Researcher: The target is a bacterial ArsR family transcriptional regulator.

Target sequence: MALKSIERVDTVERATLLAGFHALGDPIRLGAIEHLRQGELCVCDLCELLGVSQSKLSFHLKVLREAGLIEVRQDGRWNYYRLNSMGFERLEQYLASLAGWVTGGDRACCS

Starting binder: SDDDDETEEEKRRRRFEIALYVGAFVFAYKNGKSKEEAKEILKPAFKIATGNASDEAVDAFLDLF

A model of the two together, with the target as the first chain:
């Protein structure tokens, strides 16, 4: 276990996690996530549901996608967005690690 | 246990609730709420993720910001 390995993981993990947490810190982005819980939506549907311009929404969707919280698939000329459950799982796992789940949580015991 | 299976919908609901509380915390803290006020918003995310919300864990999270 080299000190460089520990420092490298911590630094990369912090940058990735910080981007994810910052991406959540906006009411428009949280609203987009809420609507995407119901299934895939194109940018036009999200604009209508959220009451924002397409250019403004496209900026927010880019922030979410770059943070790994949503994915896009292209179907012809339309882009469809969906939640990326692995991105949200990673954030949940980080919170769990801070609460000491490694030291004695029931899942660690039973797993 | 025999009922450890969590449906995909239950997983999505839990993760969304965590994301909602974290997002609300980040937004509040960026907009000038006091640290203590923002921490109260954040604590439910820890309770959902781990079943508990110690002050030490919440403070460690704040080191990211």
């Amino acid at each position: 276990m080299a000190l460089k390995s520990i420092e490298r993981v911590d630094t990369v993990e912090r940058a990735t996690l910080l981007a994810g947490f910052h991406a959540l810190g906006d009411p428009i982005r949280l609203g987009a996530i809420e609507h995407l819980r119901q299934g895939e939506l194109c940018v036009c549907d999200l604009c209508e549901l959220l009451g924002v311009s397409q250019s403004k929404l496209s900026f927010h969707l880019k922030v979410l996608r770059e943070a790994g919280l949503i994915e896009v698939r292209q179907d012809g000329r339309w882009n469809y967005y969906r939640l990326n459950s692995m991105g949200f799982e990673r954030l949940e796992q980080y919170l769990a690690s801070l609460a000491g789940w490694v030291t004695g949580g029931d899942r660690a015991c039973c797993s | 246990s025999d009922d450890d299976d969590e449906t995909e919908e239950e997983k999505r609901r839990r993760r969304f609730e965590i994301a909602l509380y974290v997002g609300a915390f980040v937004f509040a803290y960026k907009n000038g709420k006091s640290k203590e006020e923002a921490k109260e918003i954040l604590k439910p995310a820890f309770k959902i993720a781990t079943g508990n919300a110690s002050d030490e864990a919440v403070d460690a999270f704040l080191d990211l910001f």

Modeller: Every structure and binding effect discussed here is computed, not measured.

Researcher: The first candidate has p.Phe16Glu, p.Phe46Ala and p.Leu64His. Binder Phe16 lies against target Ile33, Glu34 and Arg37, Phe46 against target Leu95 and Leu98, and Leu64 against target Arg14, Leu18, Phe21 and Tyr94. What happens?

Modeller: Predicted affinity is far lower, with no reliable pose. Stripping hydrophobic bulk from all three binder helices probably costs too much.

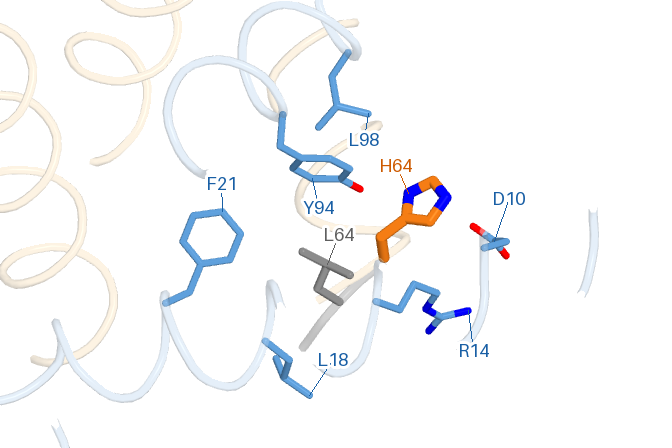
Replacement p.Leu64His, overlaid on the earlier pose near target Leu18, Phe21 and Tyr94, with the old side chain gray, the new orange and target residues blue. Each close-up shows one of several predicted models, with close polar atoms joined by dashes; the discussion ignores those that don't recur across predictions.

Researcher: What about p.Arg14His, p.Arg15Ala and p.Phe61Leu? Both arginines pair with target Glu92, Arg15 also with Glu89, and Phe61 sits among target Phe21, Tyr94, Leu95 and Leu98.

Modeller: That is a poorer predicted binder. Leucine keeps the ring's neighbours, but the salt bridges disappear, plausibly weakening the hold on those glutamates.

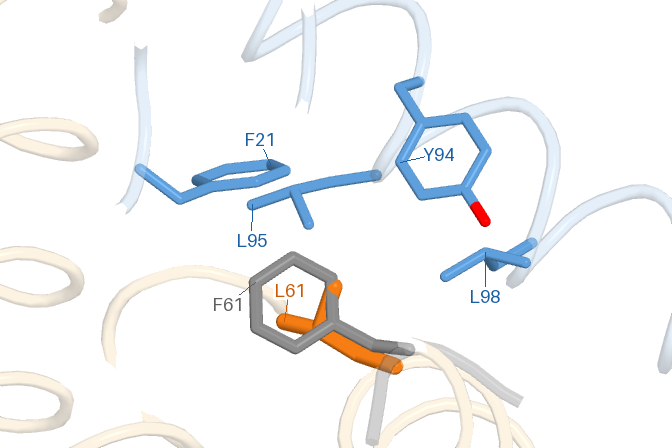
Replacement p.Phe61Leu among target Phe21, Tyr94, Leu95 and Leu98.

Researcher: And p.Arg13Glu, p.Phe27Asp and p.Thr50Ala? The arginine grazes target Arg37, the phenylalanine covers target Gly25 and Pro27, and the threonine meets target Ala96 and Ala99.

Modeller: This comes out ahead in the prediction and becomes the working design. The other positions lose packing, but binder Glu13 forms a salt bridge with target Arg37. Turning repulsion into attraction is the likeliest benefit.

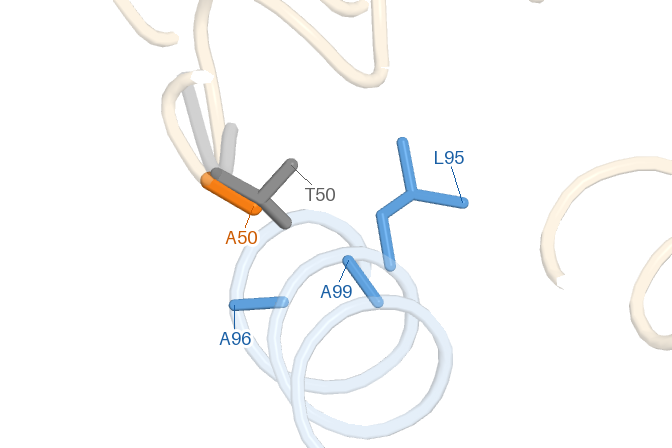
Replacement p.Thr50Ala beside target Leu95, Ala96 and Ala99.

Researcher: Next come p.Ile18Tyr, p.Ala19Trp, p.Gly23Trp and p.Asp63Glu. Binder Ile18 contacts target Glu92, and Ala19 target Leu24 and Phe88. Binder Gly23 skims target Leu24, Gly25 and Leu30, and Asp63 target Arg14.

Modeller: It is predicted to bind far worse, without a dependable pose. Tryptophans probably cannot fit where the first helix runs so close to the target.

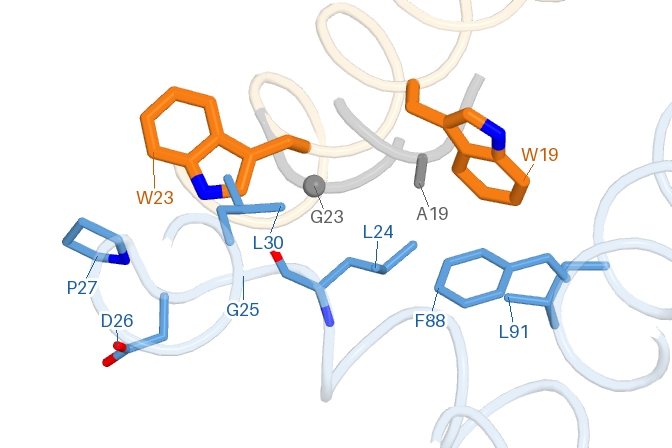
Replacements p.Ala19Trp and p.Gly23Trp near target Leu24, Gly25, Leu30 and Phe88.

Researcher: How about p.Phe16Gly, p.Phe46Leu, p.Ala49Phe and p.Leu64Phe? Binder Ala49 now touches target Leu95, as Phe46 does; Phe16 still lies by target Ile33, and Leu64 by target Leu18.

Modeller: It scores far below the working design, and its placement is uncertain. Glycine removes packing and can loosen a helix, while the added rings may crowd their sites.

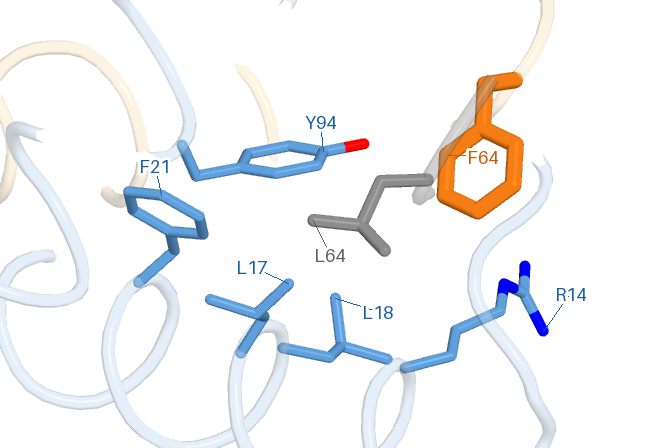
Replacement p.Leu64Phe, overlaid on the earlier pose near target Leu18, Phe21 and Tyr94.

Researcher: Take p.Gly23Ser, p.Ala45Ser and p.Leu64His. The glycine brushes target Leu24, the alanine brushes target Leu95, and the leucine rests on target Leu18 and Phe21.

Modeller: Predicted affinity is much lower, and no convincing pose emerges. Polar groups may be poorly accommodated beside these hydrophobic surfaces.

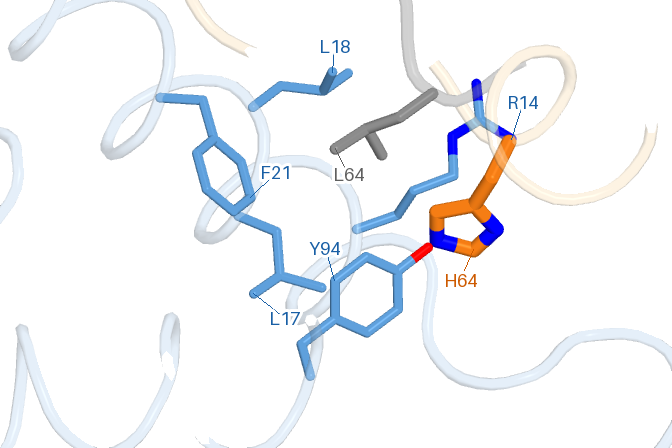
Replacement p.Leu64His near target Leu18, Phe21 and Tyr94.

Researcher: What of p.Glu13Asp, p.Arg14Ile, p.Ala45Arg and p.Ala50Glu? Binder Glu13 and Arg14 pair with target Arg37 and Glu92, respectively; the alanines lie lightly against target Leu95, Ala96 and Ala99.

Modeller: It falls far behind in the prediction, and the pose shifts. Binder Asp13 keeps its bridge, but Ile14 and Glu50 make no stable contact, and Arg45 only grazes target Gly104. Lost pairing and charges beside a hydrophobic helix could both contribute.

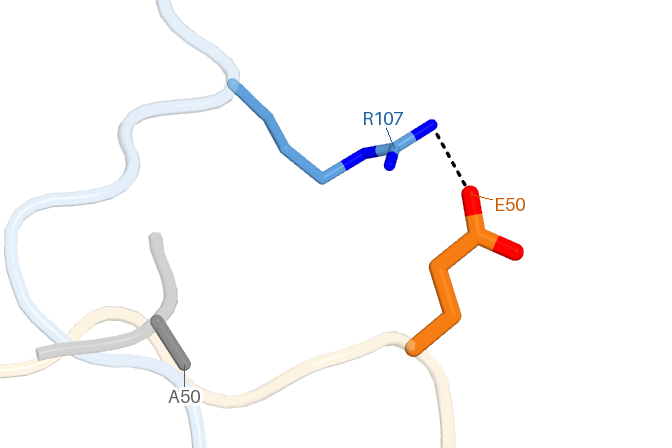
Replacement p.Ala50Glu near target Arg107, with the old binder overlaid on the new pose.

Researcher: Consider p.Ala24Ser, p.Lys47Glu, p.Asp55Glu and p.Leu62Ala. None of the old residues consistently touches the target.

Modeller: The result is a better predicted binder and the new working design. Binder Ser24 just reaches target Leu30, and packing elsewhere is both gained and lost. The contacts don't explain the gain.

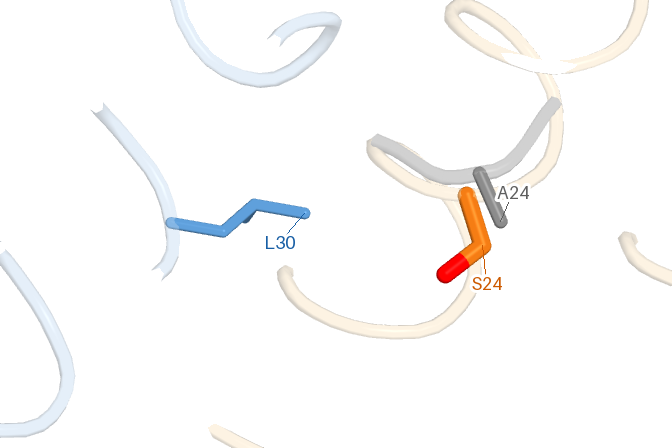
Replacement p.Ala24Ser beside target Leu30.

Researcher: Then p.Glu13Gln, p.Phe46Ile, p.Phe61Trp and p.Leu64Val? The glutamate pairs with target Arg37, both phenylalanines contact target Leu95 and Leu98, and the leucine meets target Leu18 and Tyr94.

Modeller: That scores far below the working design. Binder Gln13 only hydrogen-bonds, Ile46 loses contact, Trp61 retains just target Leu95, and Val64 just target Tyr94. Shape seems to matter as well as hydrophobicity.

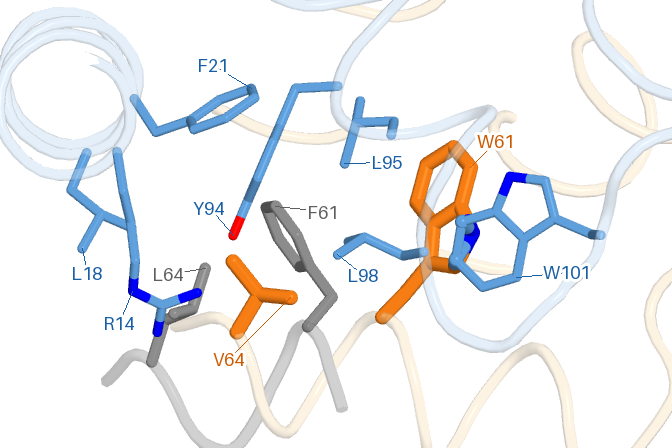
Replacements p.Phe61Trp and p.Leu64Val near target Leu18, Phe21, Tyr94 and Leu95.

Researcher: What follows from p.Arg15His, p.Phe16Asp, p.Phe61Ile and p.Phe65Asn? The arginine bridges target Glu89 and Glu92. Binder Phe16 contacts target Ile33, while Phe61 and the terminal Phe65 share target Phe21.

Modeller: A much poorer predicted binder, lacking a trustworthy pose. Removing aromatic packing and a positive charge probably weakens several anchors together.

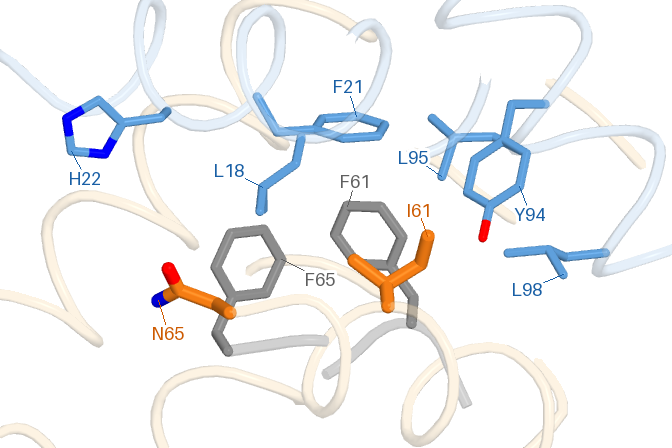
Replacements p.Phe61Ile and p.Phe65Asn near target Phe21, His22 and Tyr94.

Researcher: And p.Arg15Asn, p.Phe16Gln, p.Gly23Gln and p.Asn52Lys? The first three sit by target Glu92, Ile33 and Leu24, respectively; the loop asparagine grazes target Arg107.

Modeller: Predicted affinity is far lower, and the pose is unresolved. Neutral amides supply neither charge nor hydrophobic bulk, which may explain it.

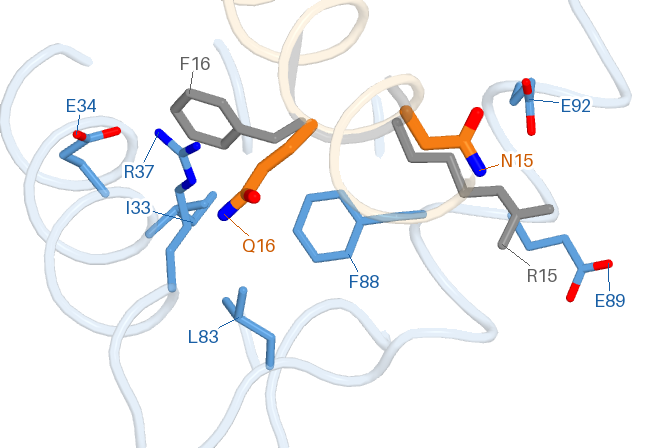
Replacements p.Arg15Asn and p.Phe16Gln, overlaid on the earlier pose near target Ile33, Phe88 and Glu92.

Researcher: Now p.Asp27Glu, p.Ala45Gly, p.Glu56Val and p.Phe61Ala. The old residues meet target Gly25, Leu95 (lightly), Val102 and the Phe21 cluster, respectively.

Modeller: It is predicted to bind worse. Binder Glu27 moves to target Pro27, and Gly45 and Val56 keep their neighbours, but Ala61 scarcely reaches target Leu98. The vacated ring space is the likeliest cost.

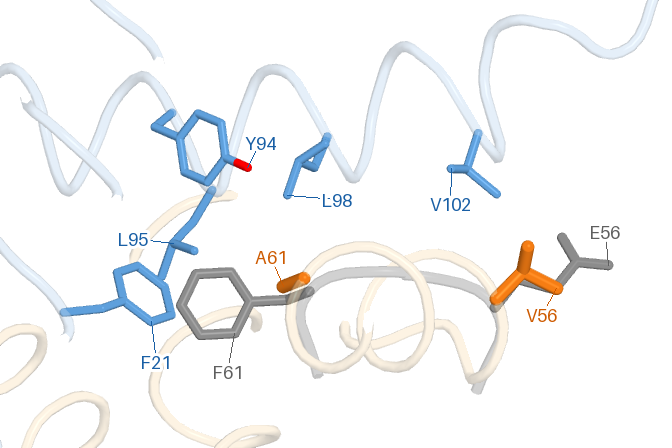
Replacements p.Phe61Ala and p.Glu56Val near target Phe21, Tyr94, Leu98 and Val102.

Researcher: What about p.Lys30Met, p.Ala45Ser, p.Ala57Leu and p.Phe65Tyr? The lysine hydrogen-bonds to target Gly25's backbone, near target Arg29. The alanines adjoin target Leu95 and Ala99, and the phenylalanine target Phe21 and His22.

Modeller: This comes out far behind in the prediction. Binder Leu57 adds contacts with target Leu98 and Val102, but Met30 loses the hydrogen bond and Tyr65 hardly packs. The larger leucine might hold the surfaces apart.

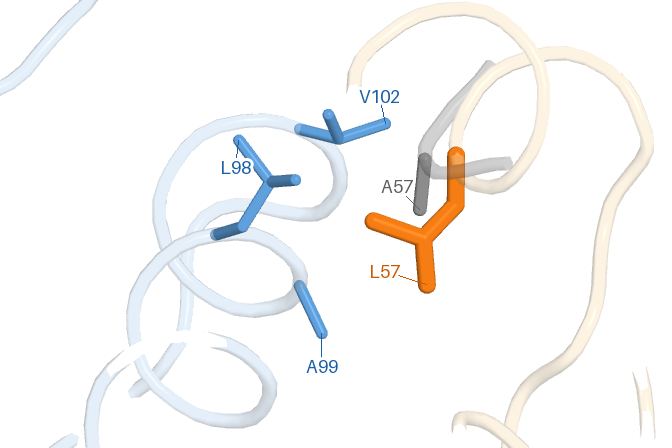
Replacement p.Ala57Leu beside target Leu98, Ala99 and Val102.

Researcher: Take p.Arg15His, p.Phe16Tyr, p.Leu20Asn and p.Gly23Met. The arginine bridges target Glu89 and Glu92, the phenylalanine contacts target Ile33 and Arg37, and the others skim target Leu30.

Modeller: It scores far below the working design. Binder Tyr16 and Met23 add packing, but His15 offers a hydrogen bond instead of salt bridges, and Ala19 leaves target Phe88. Methionine may be wedging the helix away.

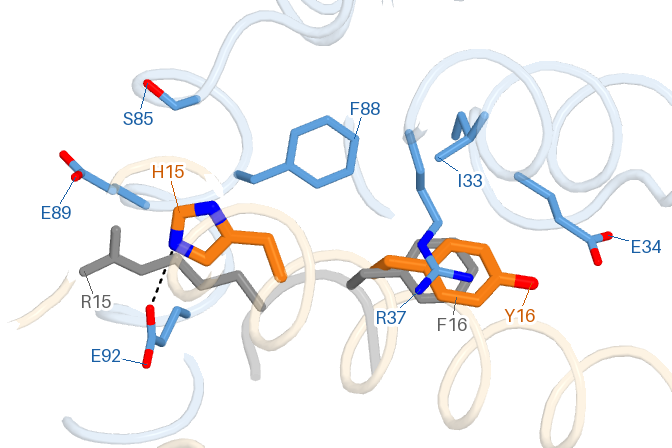
Replacements p.Arg15His and p.Phe16Tyr near target Ile33, Arg37, Glu89 and Glu92.

Researcher: And p.Phe16Leu, p.Asn52His, p.Ser54Pro and p.Val58Leu? The phenylalanine contacts target Ile33, Glu34 and Arg37. The asparagine and serine graze target Arg107 and Val102, and the valine has no steady partner.

Modeller: Predicted affinity is higher, making this the working design. Binder Leu16 meets target Arg37, Leu83 and Phe88, and Arg12 hydrogen-bonds to target Arg37's backbone. Binder His52 and Pro54 reach target Thr103, the proline also covering Ala99 and Val102. A snugger, stiffer loop may help.

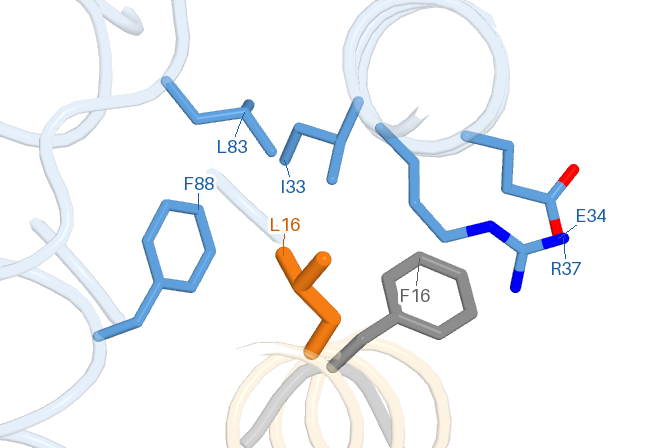
Replacement p.Phe16Leu among target Ile33, Arg37, Leu83 and Phe88.

Researcher: What of p.Leu16Phe, p.Ile18Val and p.Ala19Gly? The leucine and alanine share target Phe88, and the isoleucine touches target Glu92.

Modeller: Predicted affinity is about unchanged, so the working design stays. Binder Phe16 retains the leucine's partners, Val18 keeps target Glu92, and Gly19 packs less. Leucine itself may therefore not have driven the previous gain.

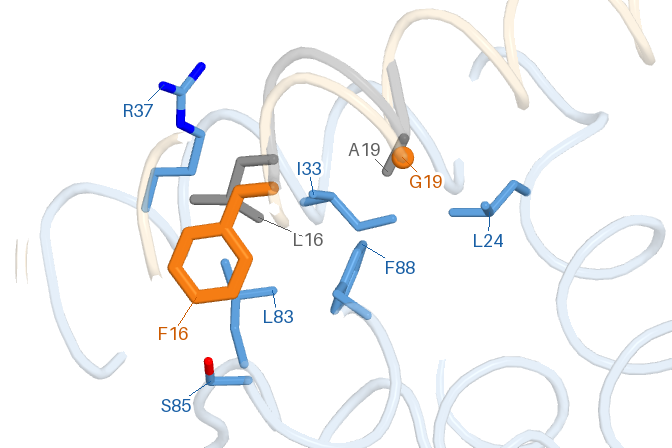
Replacements p.Leu16Phe and p.Ala19Gly near target Leu24, Leu83 and Phe88.

Researcher: Consider p.Arg12Gln, p.Asp27Pro, p.Ala49Arg and p.Phe61Leu. The old residues contact target Arg37, Gly25 and Pro27, Leu95, and the Phe21 cluster, respectively.

Modeller: It is predicted to bind far worse, although binder Arg49 gains a salt bridge with target Glu92. Binder Gln12 loses its hydrogen bond, and Leu61 misses target Leu98. Proline may also distort the first helix.

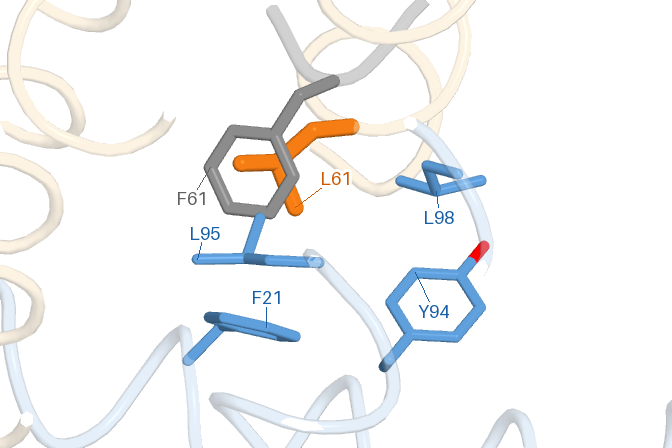
Replacement p.Phe61Leu among target Phe21, Tyr94, Leu95 and Leu98.

Researcher: Which design is best overall?

Modeller: The working design completed by p.Phe16Leu, p.Asn52His, p.Ser54Pro and p.Val58Leu. It is a far better predicted binder than the start, with a confidently modelled interface.

Its sequence: SDDDDETEEEKRERRLEIALYVGSFVDAYKNGKSKEEAKEILKPAFEIAAGHAPEEALDAFADLF

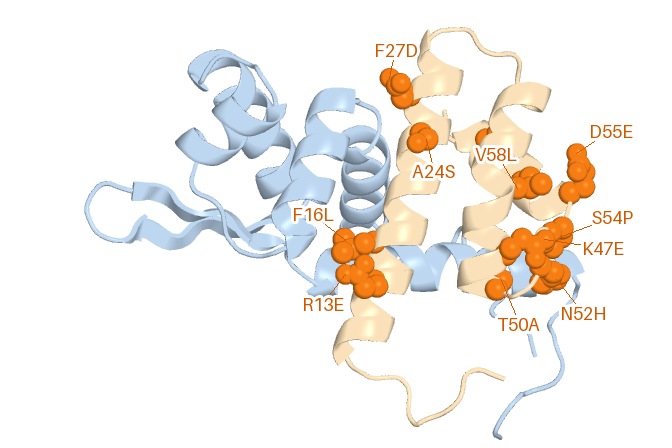
The whole final complex, target pale blue and binder pale orange, with side chains that differ from the start as orange spheres.

Researcher: What does this target want from a binder?

Modeller: Replacements came in groups, so individual roles are inferred. The predictions favor binder Phe46, Phe61, Leu64 and Phe65 across the largely hydrophobic surface of target Leu18, Phe21, Tyr94, Leu95 and Leu98, with leucine or phenylalanine at binder position 16. They favor complementary charges: binder Glu13 facing target Arg37, and binder Arg14 and Arg15 facing target Glu92. Close approaches suit small residues, such as binder Ala19, Gly23 and Ala57, while binder Pro54 fits against target Val102 and Thr103. Avoid bulk at those close approaches, polar substitutes for the hydrophobic anchors, and sacrificing salt bridges for extra contacts.